Biochemist: The target is the bacterial hydrogenase maturation factor HypA: MHETGIAAEILDIAEREAARRGAASIAAISIQVGDLSGVVAEALEFAFEALAAGTPAAGTRLNIQKIPVRARCPHCRSEVLPGHDLVLWCPDCGLPLDVIAGRELQVQSLELVEAQ

The starting binder is this minibinder: SGVRMWIEGGGYFNVRVDDPAALSEEKVRRAMRLLAKVPPEEEYYEDGYPVLRYSIYDLDDKLTFEEFVALYRIYREVRQ

This is the structural model for those sequences.
């Protein structure tokens, strides 16, 4: 299960919260997606739009915050920029880096529209 | 345009060709080549036009993520 499975879970979370609060609809969903999560943001947008149609989440803005990879050498204690090829080894000592950001996949917030 | 693409509740993506001349446009041809990789869940007629109806789950399963995104971008251009 790829982006459609993730989109279905996001939708389920949003619909349950909207129902719990008696909201008429959902205006926006903000999520954090790390570069190492394996999630393709635009694919998630497509899957979400298709699954949200005909629900309180129809027309919802899906705000995706891309979180870049950040890594640190456990020996050198310095932050190492892994570059675009994502090499996660310290160039000075050859040890694997600790990933301190870039694996996020989480709903951060919802904007709800109150019923009239 | 002579092609319609729309999303329908329950995770459905639909295509209808209103004017066959639209099939000469490169973005439409690309969309049709991508959709050819995926069996439609249903084919039916609307106002005398054939409509192909696809499950978003089948599109996600059968297309690469690059192809899936390419289809989305074409849909966004066409839906206007």
């Amino acid at each position: 299960m790829h982006e459609t499975g993730i989109a279905a879970e996001i939708l389920d979370i949003a619909e349950r919260e909207a129902a719990r609060r008696g909201a008429a609809s959902i205006a926006a969903i903000s999520i954090q997606v790390g570069d190492l999560s394996g999630v393709v943001a635009e694919a998630l947008e497509f899957a979400f739009e298709a699954l949200a149609a005909g629900t309180p989440a129809a027309g919802t803005r899906l705000n995706i915050q891309k979180i870049p990879v950040r890594a640190r050498c456990p020996h050198c204690r310095s932050e190492v920029l892994p570059g675009h090829d994502l090499v996660l080894w310290c160039p000075d000592c050859g040890l694997p880096l600790d990933v301190i950001a870039g694996r996020e996949l989480q709903v951060q917030s919802l904007e709800l529209v109150e019923a009239q | 345009s002579g092609v319609r693409m729309w999303i329908e509740g329950g995770g459905y993506f639909n295509v209808r060709v209103d004017d066959p001349a639209a099939l000469s446009e490169e973005k439409v041809r690309r969309a049709m080549r991508l959709l050819a990789k995926v069996p439609p869940e249903e084919e039916y007629y609307e106002d005398g036009y054939p409509v192909l109806r696809y499950s978003i789950y089948d599109l996600d399963d059968k297309l690469t993520f690059e192809e899936f995104v390419a289809l989305y971008r074409i849909y966004r251009e066409v839906r206007q």

Structural biologist: All structures and outcomes here are computed predictions, unchecked by experiment.

Biochemist: Is this binder improved by I7V with Y72W?

Structural biologist: It appears not; predicted binding worsens sharply. I7, on the binder's first strand, rests against target E49 and A50. Y72, on its fourth helix, lies against target E42, E45 and F46 and hydrogen-bonds to E49. Valine shortens one side chain, tryptophan removes the other's hydroxyl, and no reliable pose remains. Either could be responsible.

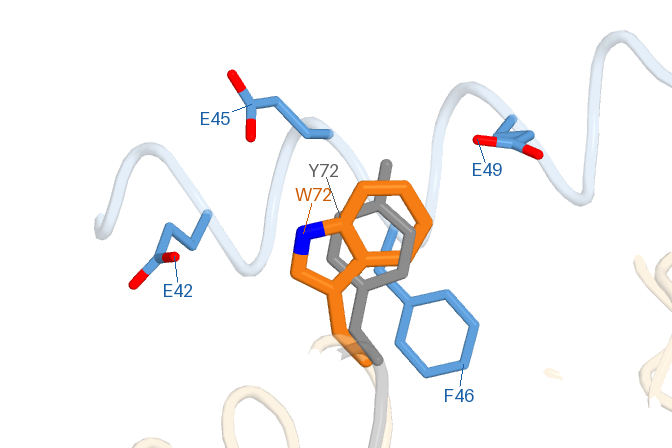
Y72W near target E42, E45, F46 and E49, with the old side chain gray, the new one orange and target residues blue. These views use one predicted model apiece and draw its polar contacts as dashes; the text goes by what most predictions agree on, which may be fewer bonds.

Biochemist: Is the Y57L, V69A variant likely to gain or lose affinity?

Structural biologist: Likely to lose a great deal. Y57, on the third helix, touches target T4 and L51; V69, on the fourth, touches target E42 and A43. Shrinking both may leave gaps, but without a dependable complex I can't separate their effects.

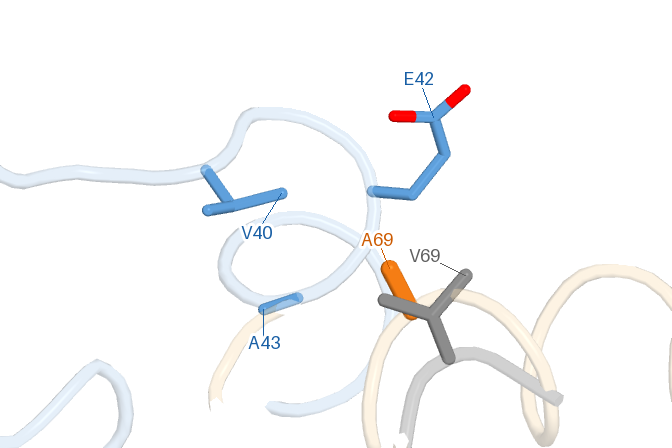
V69A beside target V40, E42 and A43.

Biochemist: What happens to affinity with F65S?

Structural biologist: Predicted affinity rises, making this the current lead. The fourth-helix phenylalanine leans on target V40, whereas serine only grazes it. Less contact doesn't explain a gain; perhaps a small polar residue suits this edge better.

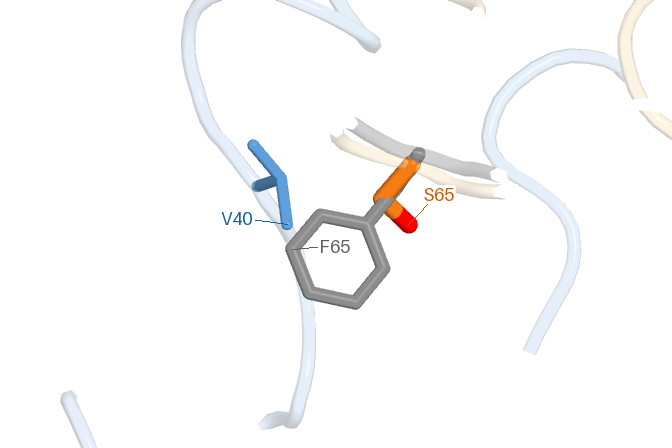
F65S next to target V40.

Biochemist: Does D60E improve the current lead?

Structural biologist: It appears so, and the change stays. D60, on the third helix, hydrogen-bonds to the backbone of target E3 and T4 and to T4's side chain. Glutamate keeps those bonds and also contacts target H2. The extra reach probably helps, although its negative charge still sits near E3's.

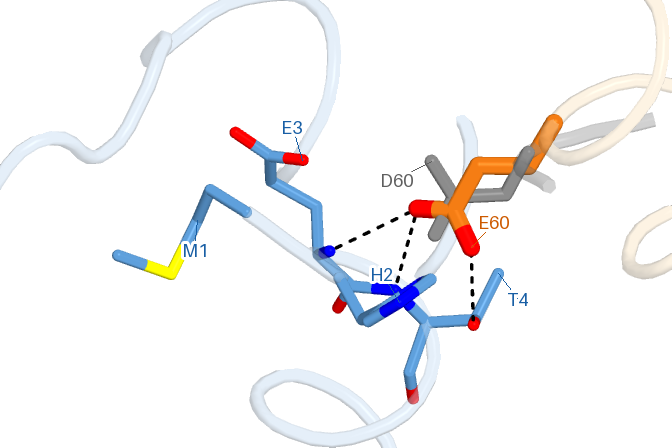
D60E with target M1, H2, E3 and T4.

Biochemist: Should G11W gain or lose affinity?

Structural biologist: It is predicted to lose heavily. G11, in a binder loop, makes a backbone-to-backbone hydrogen bond with target A50. With tryptophan, the binder has no convincing placement. That close approach may need glycine's small size or backbone freedom.

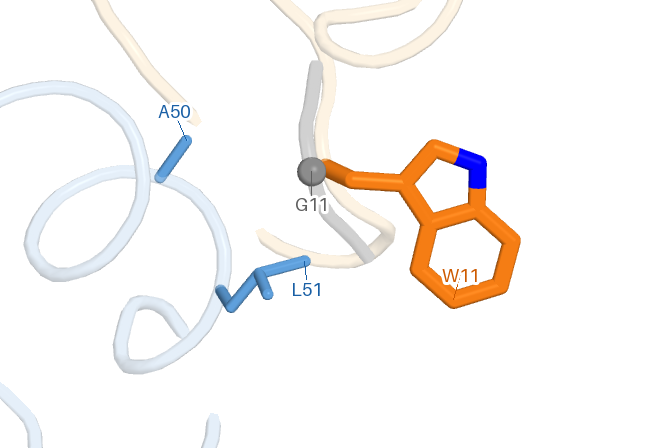
G11W near target A50 and L51.

Biochemist: What happens when G11E and E60Y go in together?

Structural biologist: Predicted affinity falls steeply, and the pose becomes uncertain. The loop again loses its glycine beside target A50, while a bulky ring replaces the carboxylate bonded to target E3 and T4. Losing glycine might suffice, so tyrosine's effect is unclear.

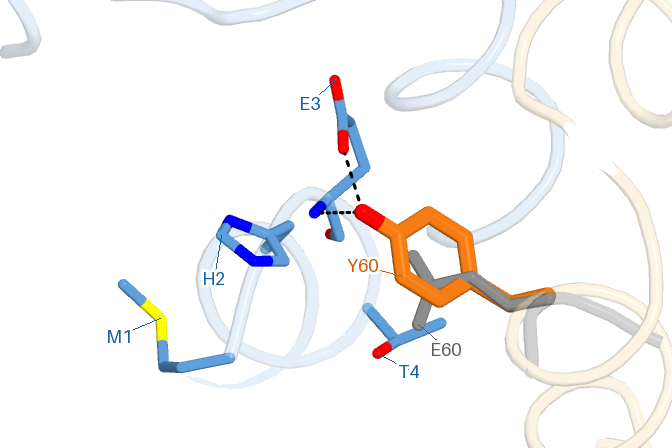
E60Y with target M1, H2, E3 and T4.

Biochemist: Is the binder improved by L71A?

Structural biologist: It appears not; modelled binding worsens. L71, on the fourth helix, presses against target F46, and alanine makes no lasting target contact. Binder L59 now meets F46, but apparently cannot replace the lost hydrophobic cover.

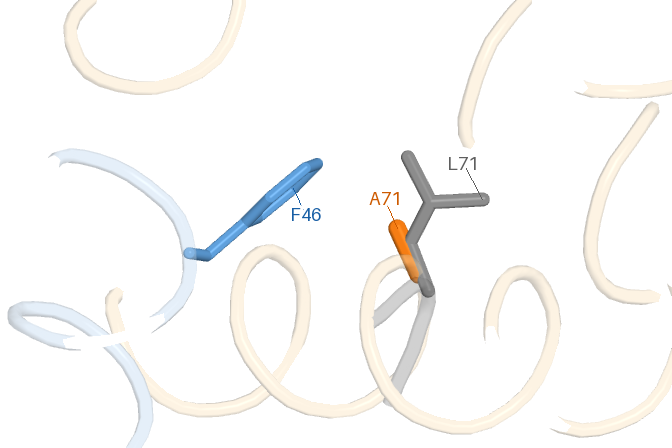
L71A beside target F46.

Biochemist: Is the I7M, K27I variant likely to gain or lose?

Structural biologist: Likely to gain affinity, so both changes carry forward. Methionine touches target F46, E49 and A50, just as isoleucine does in the preceding lead. Binder position 27, on the second helix, stays clear of the target. Flexible methionine may fit more comfortably, but the contacts don't show which change helps.

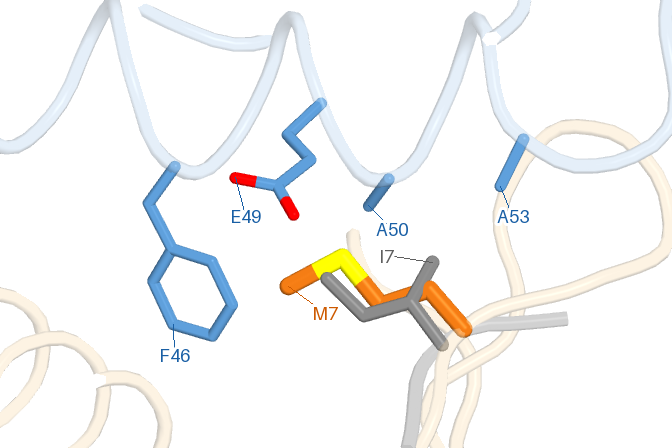
I7M against target F46, E49, A50 and A53.

Biochemist: What do I56L and E60H together do to affinity?

Structural biologist: Predicted affinity falls. I56, on the third helix, nestles among target T4, F46, A50 and L51. Leucine keeps these and adds A47, but binder Y57 loses target L51. Histidine touches target M1 and T4 and bonds to E3, yet gives up glutamate's hydrogen bonds to H2, T4 and the backbone. Either disturbance could matter.

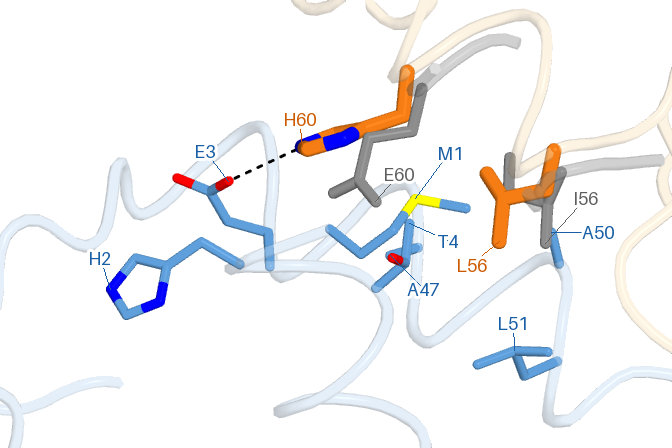
I56L and E60H among target M1, H2, E3, T4, A47, A50 and L51.

Biochemist: Does F68E improve things?

Structural biologist: It appears not; predicted binding is far weaker. F68, on the fourth helix, covers target A43 and F46. The variant adopts a different pose, with glutamate touching target M1 and T4 and bonding to M1's backbone. Burying a charge against the original nonpolar patch is probably too costly.

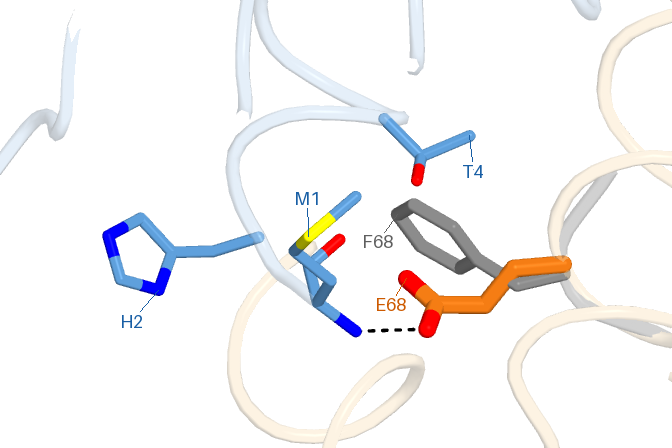
F68E near target M1, H2 and T4, with the old binder laid onto the new pose.

Biochemist: Would V69F gain or lose affinity?

Structural biologist: It is expected to lose substantially. Valine fits against target E42 and A43, while phenylalanine yields no trustworthy arrangement. Together with the earlier alanine-containing variant, this suggests a spot sized for a compact side chain.

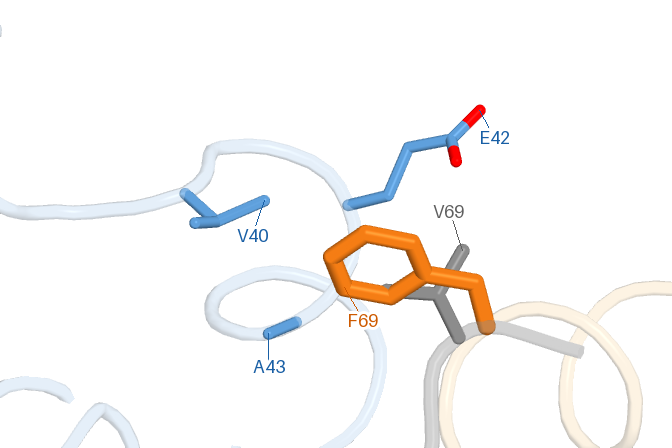
V69F near target V40, E42 and A43.

Biochemist: What happens with R4K in the binder?

Structural biologist: Predicted affinity holds about steady. Neither residue at this first-strand position engages the target, and the positive charge is preserved. The current lead keeps arginine.

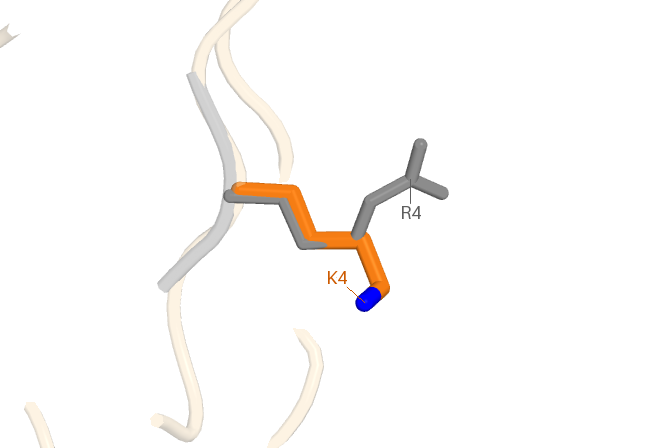
R4K, with no target residue close enough to draw.

Biochemist: Is the binder improved by I56M?

Structural biologist: It appears not; computed binding worsens greatly. Methionine retains target F46 and A50 but misses T4 and L51. Binder Y57 also loses L51, and E60's added contact with target E3 doesn't compensate. Isoleucine's branched shape seems to hold this patch together.

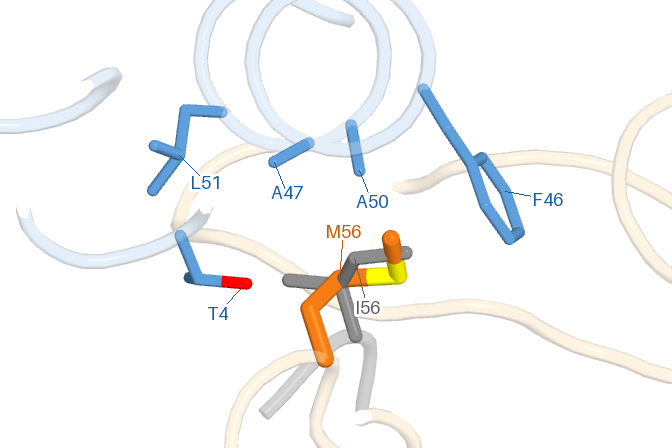
I56M among target T4, F46, A47, A50 and L51.

Biochemist: Is N14F with E41K likely to gain or lose?

Structural biologist: Likely to gain affinity, and the pair joins the current lead. These positions, on the binder's second and third strands, have no persistent target contact before or after, so contacts offer no explanation. The ring might stabilize the sheet, or the charge reversal might suit the acidic target surface.

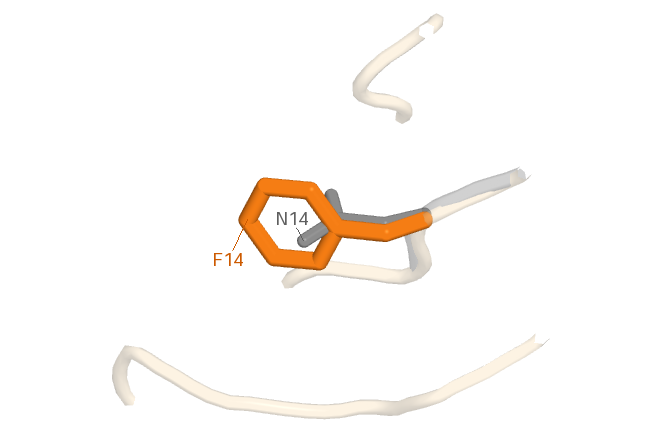
N14F, with no target residue near enough to show.

Biochemist: What happens to affinity with R79K?

Structural biologist: It holds roughly steady in the prediction. Both side chains form a salt bridge from the fourth helix to target E49, so either positive group seems adequate. Arginine stays.

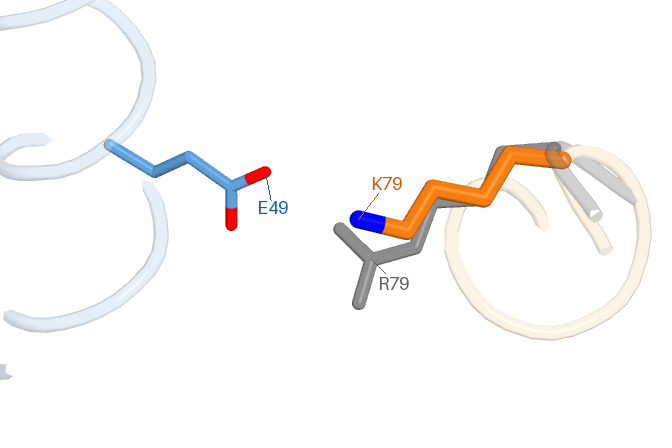
R79K beside target E49.

Biochemist: Does M7I with Y75R improve the binder?

Structural biologist: It appears not; predicted binding drops sharply. Isoleucine keeps methionine's partners. Y75, on the fourth helix, lies against target E49 and hydrogen-bonds to it; arginine makes a salt bridge instead. Meanwhile, binder G9 loses its backbone bond to target A53, I56 loses target L51, and L71 loses target F46. Earlier leads tolerate I7, so I suspect the missing ring, though neither change is isolated here.

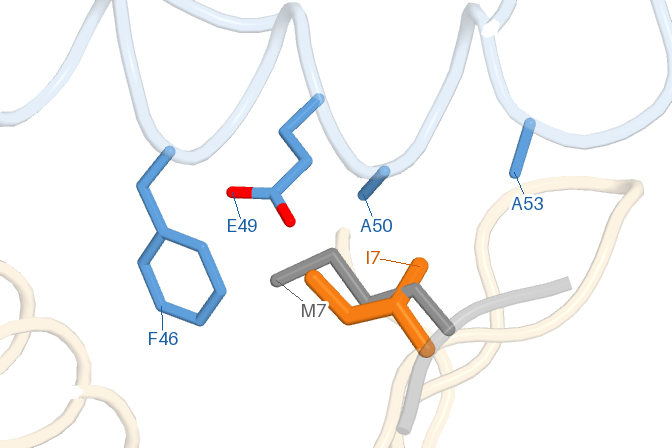
M7I against target F46, E49, A50 and A53.

Biochemist: Should E60Q gain or lose affinity?

Structural biologist: Likely neither, so glutamate stays. Glutamine keeps the hydrogen bonds to target T4 and the backbone, trading the bond to H2 for one to E3. Removing the like-charge pairing with E3 brings no net benefit, suggesting that reach and hydrogen bonding matter more than charge.

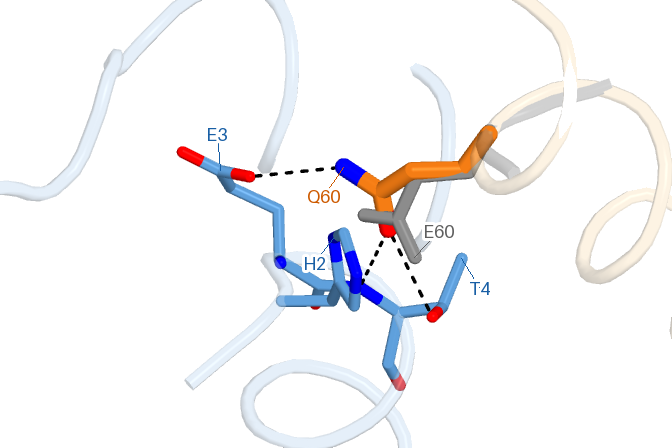
E60Q with target H2, E3 and T4.

Biochemist: What happens with L59F and R73Y?

Structural biologist: Predicted affinity falls. On the third helix, phenylalanine settles against target F46, which leucine only brushes. On the fourth, tyrosine still touches target E42 but cannot make arginine's salt bridge, and binder Y72 loses E42 too. Those losses may outweigh the added packing, though the changes aren't separated.

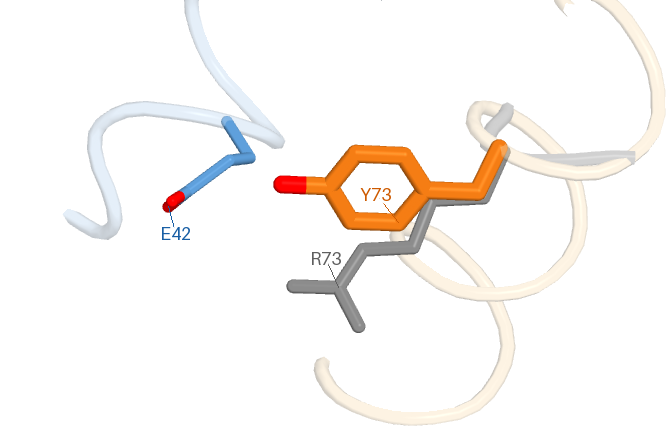
R73Y beside target E42.

Biochemist: Which design comes out best overall?

Structural biologist: The one carrying I7M, N14F, K27I, E41K, D60E and F65S. It is predicted to bind far better than the start, with a confidently modelled interface. Its sequence is: SGVRMWMEGGGYFFVRVDDPAALSEEIVRRAMRLLAKVPPKEEYYEDGYPVLRYSIYDLEDKLTSEEFVALYRIYREVRQ

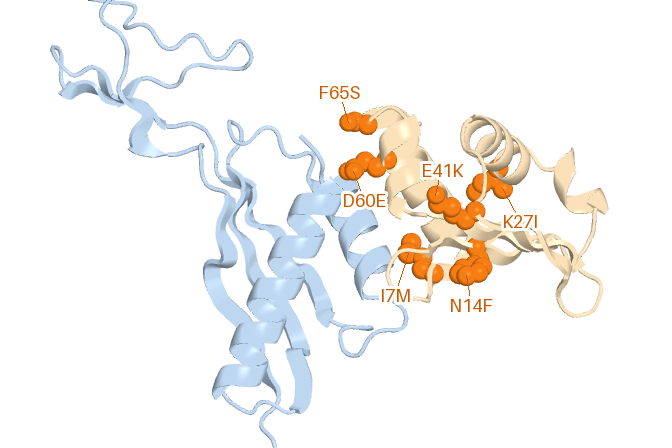
The final complex, with the target pale blue, the binder pale orange and side chains differing from the start as orange spheres.

Biochemist: So what does this target want from a binder?

Structural biologist: The predictions favor hydrophobic cover around target F46, supplied by binder M7, F13, I56, F68, L71 and Y72. They prefer branched isoleucine at 56, which joins Y57 against target T4 and L51, and compact valine at 69 against target A43. In the binder's glycine loop, G9 and G10 bond to the backbone of target A53, and G11 to that of A50.

Around that core, they favor glutamate or glutamine at binder position 60, hydrogen-bonding to the target's N-terminal residues, and serine over phenylalanine at 65. Target E49 pairs with binder Y72, Y75 and either arginine or lysine at 79, while target E42 pairs with binder R73. Support for keeping those tyrosines and R73 comes only from combined changes.

The predictions argue against replacing G11, putting a charge at 68, enlarging 69, trimming 71 or reshaping 56. An added contact or salt bridge is not enough when the surrounding fit loosens.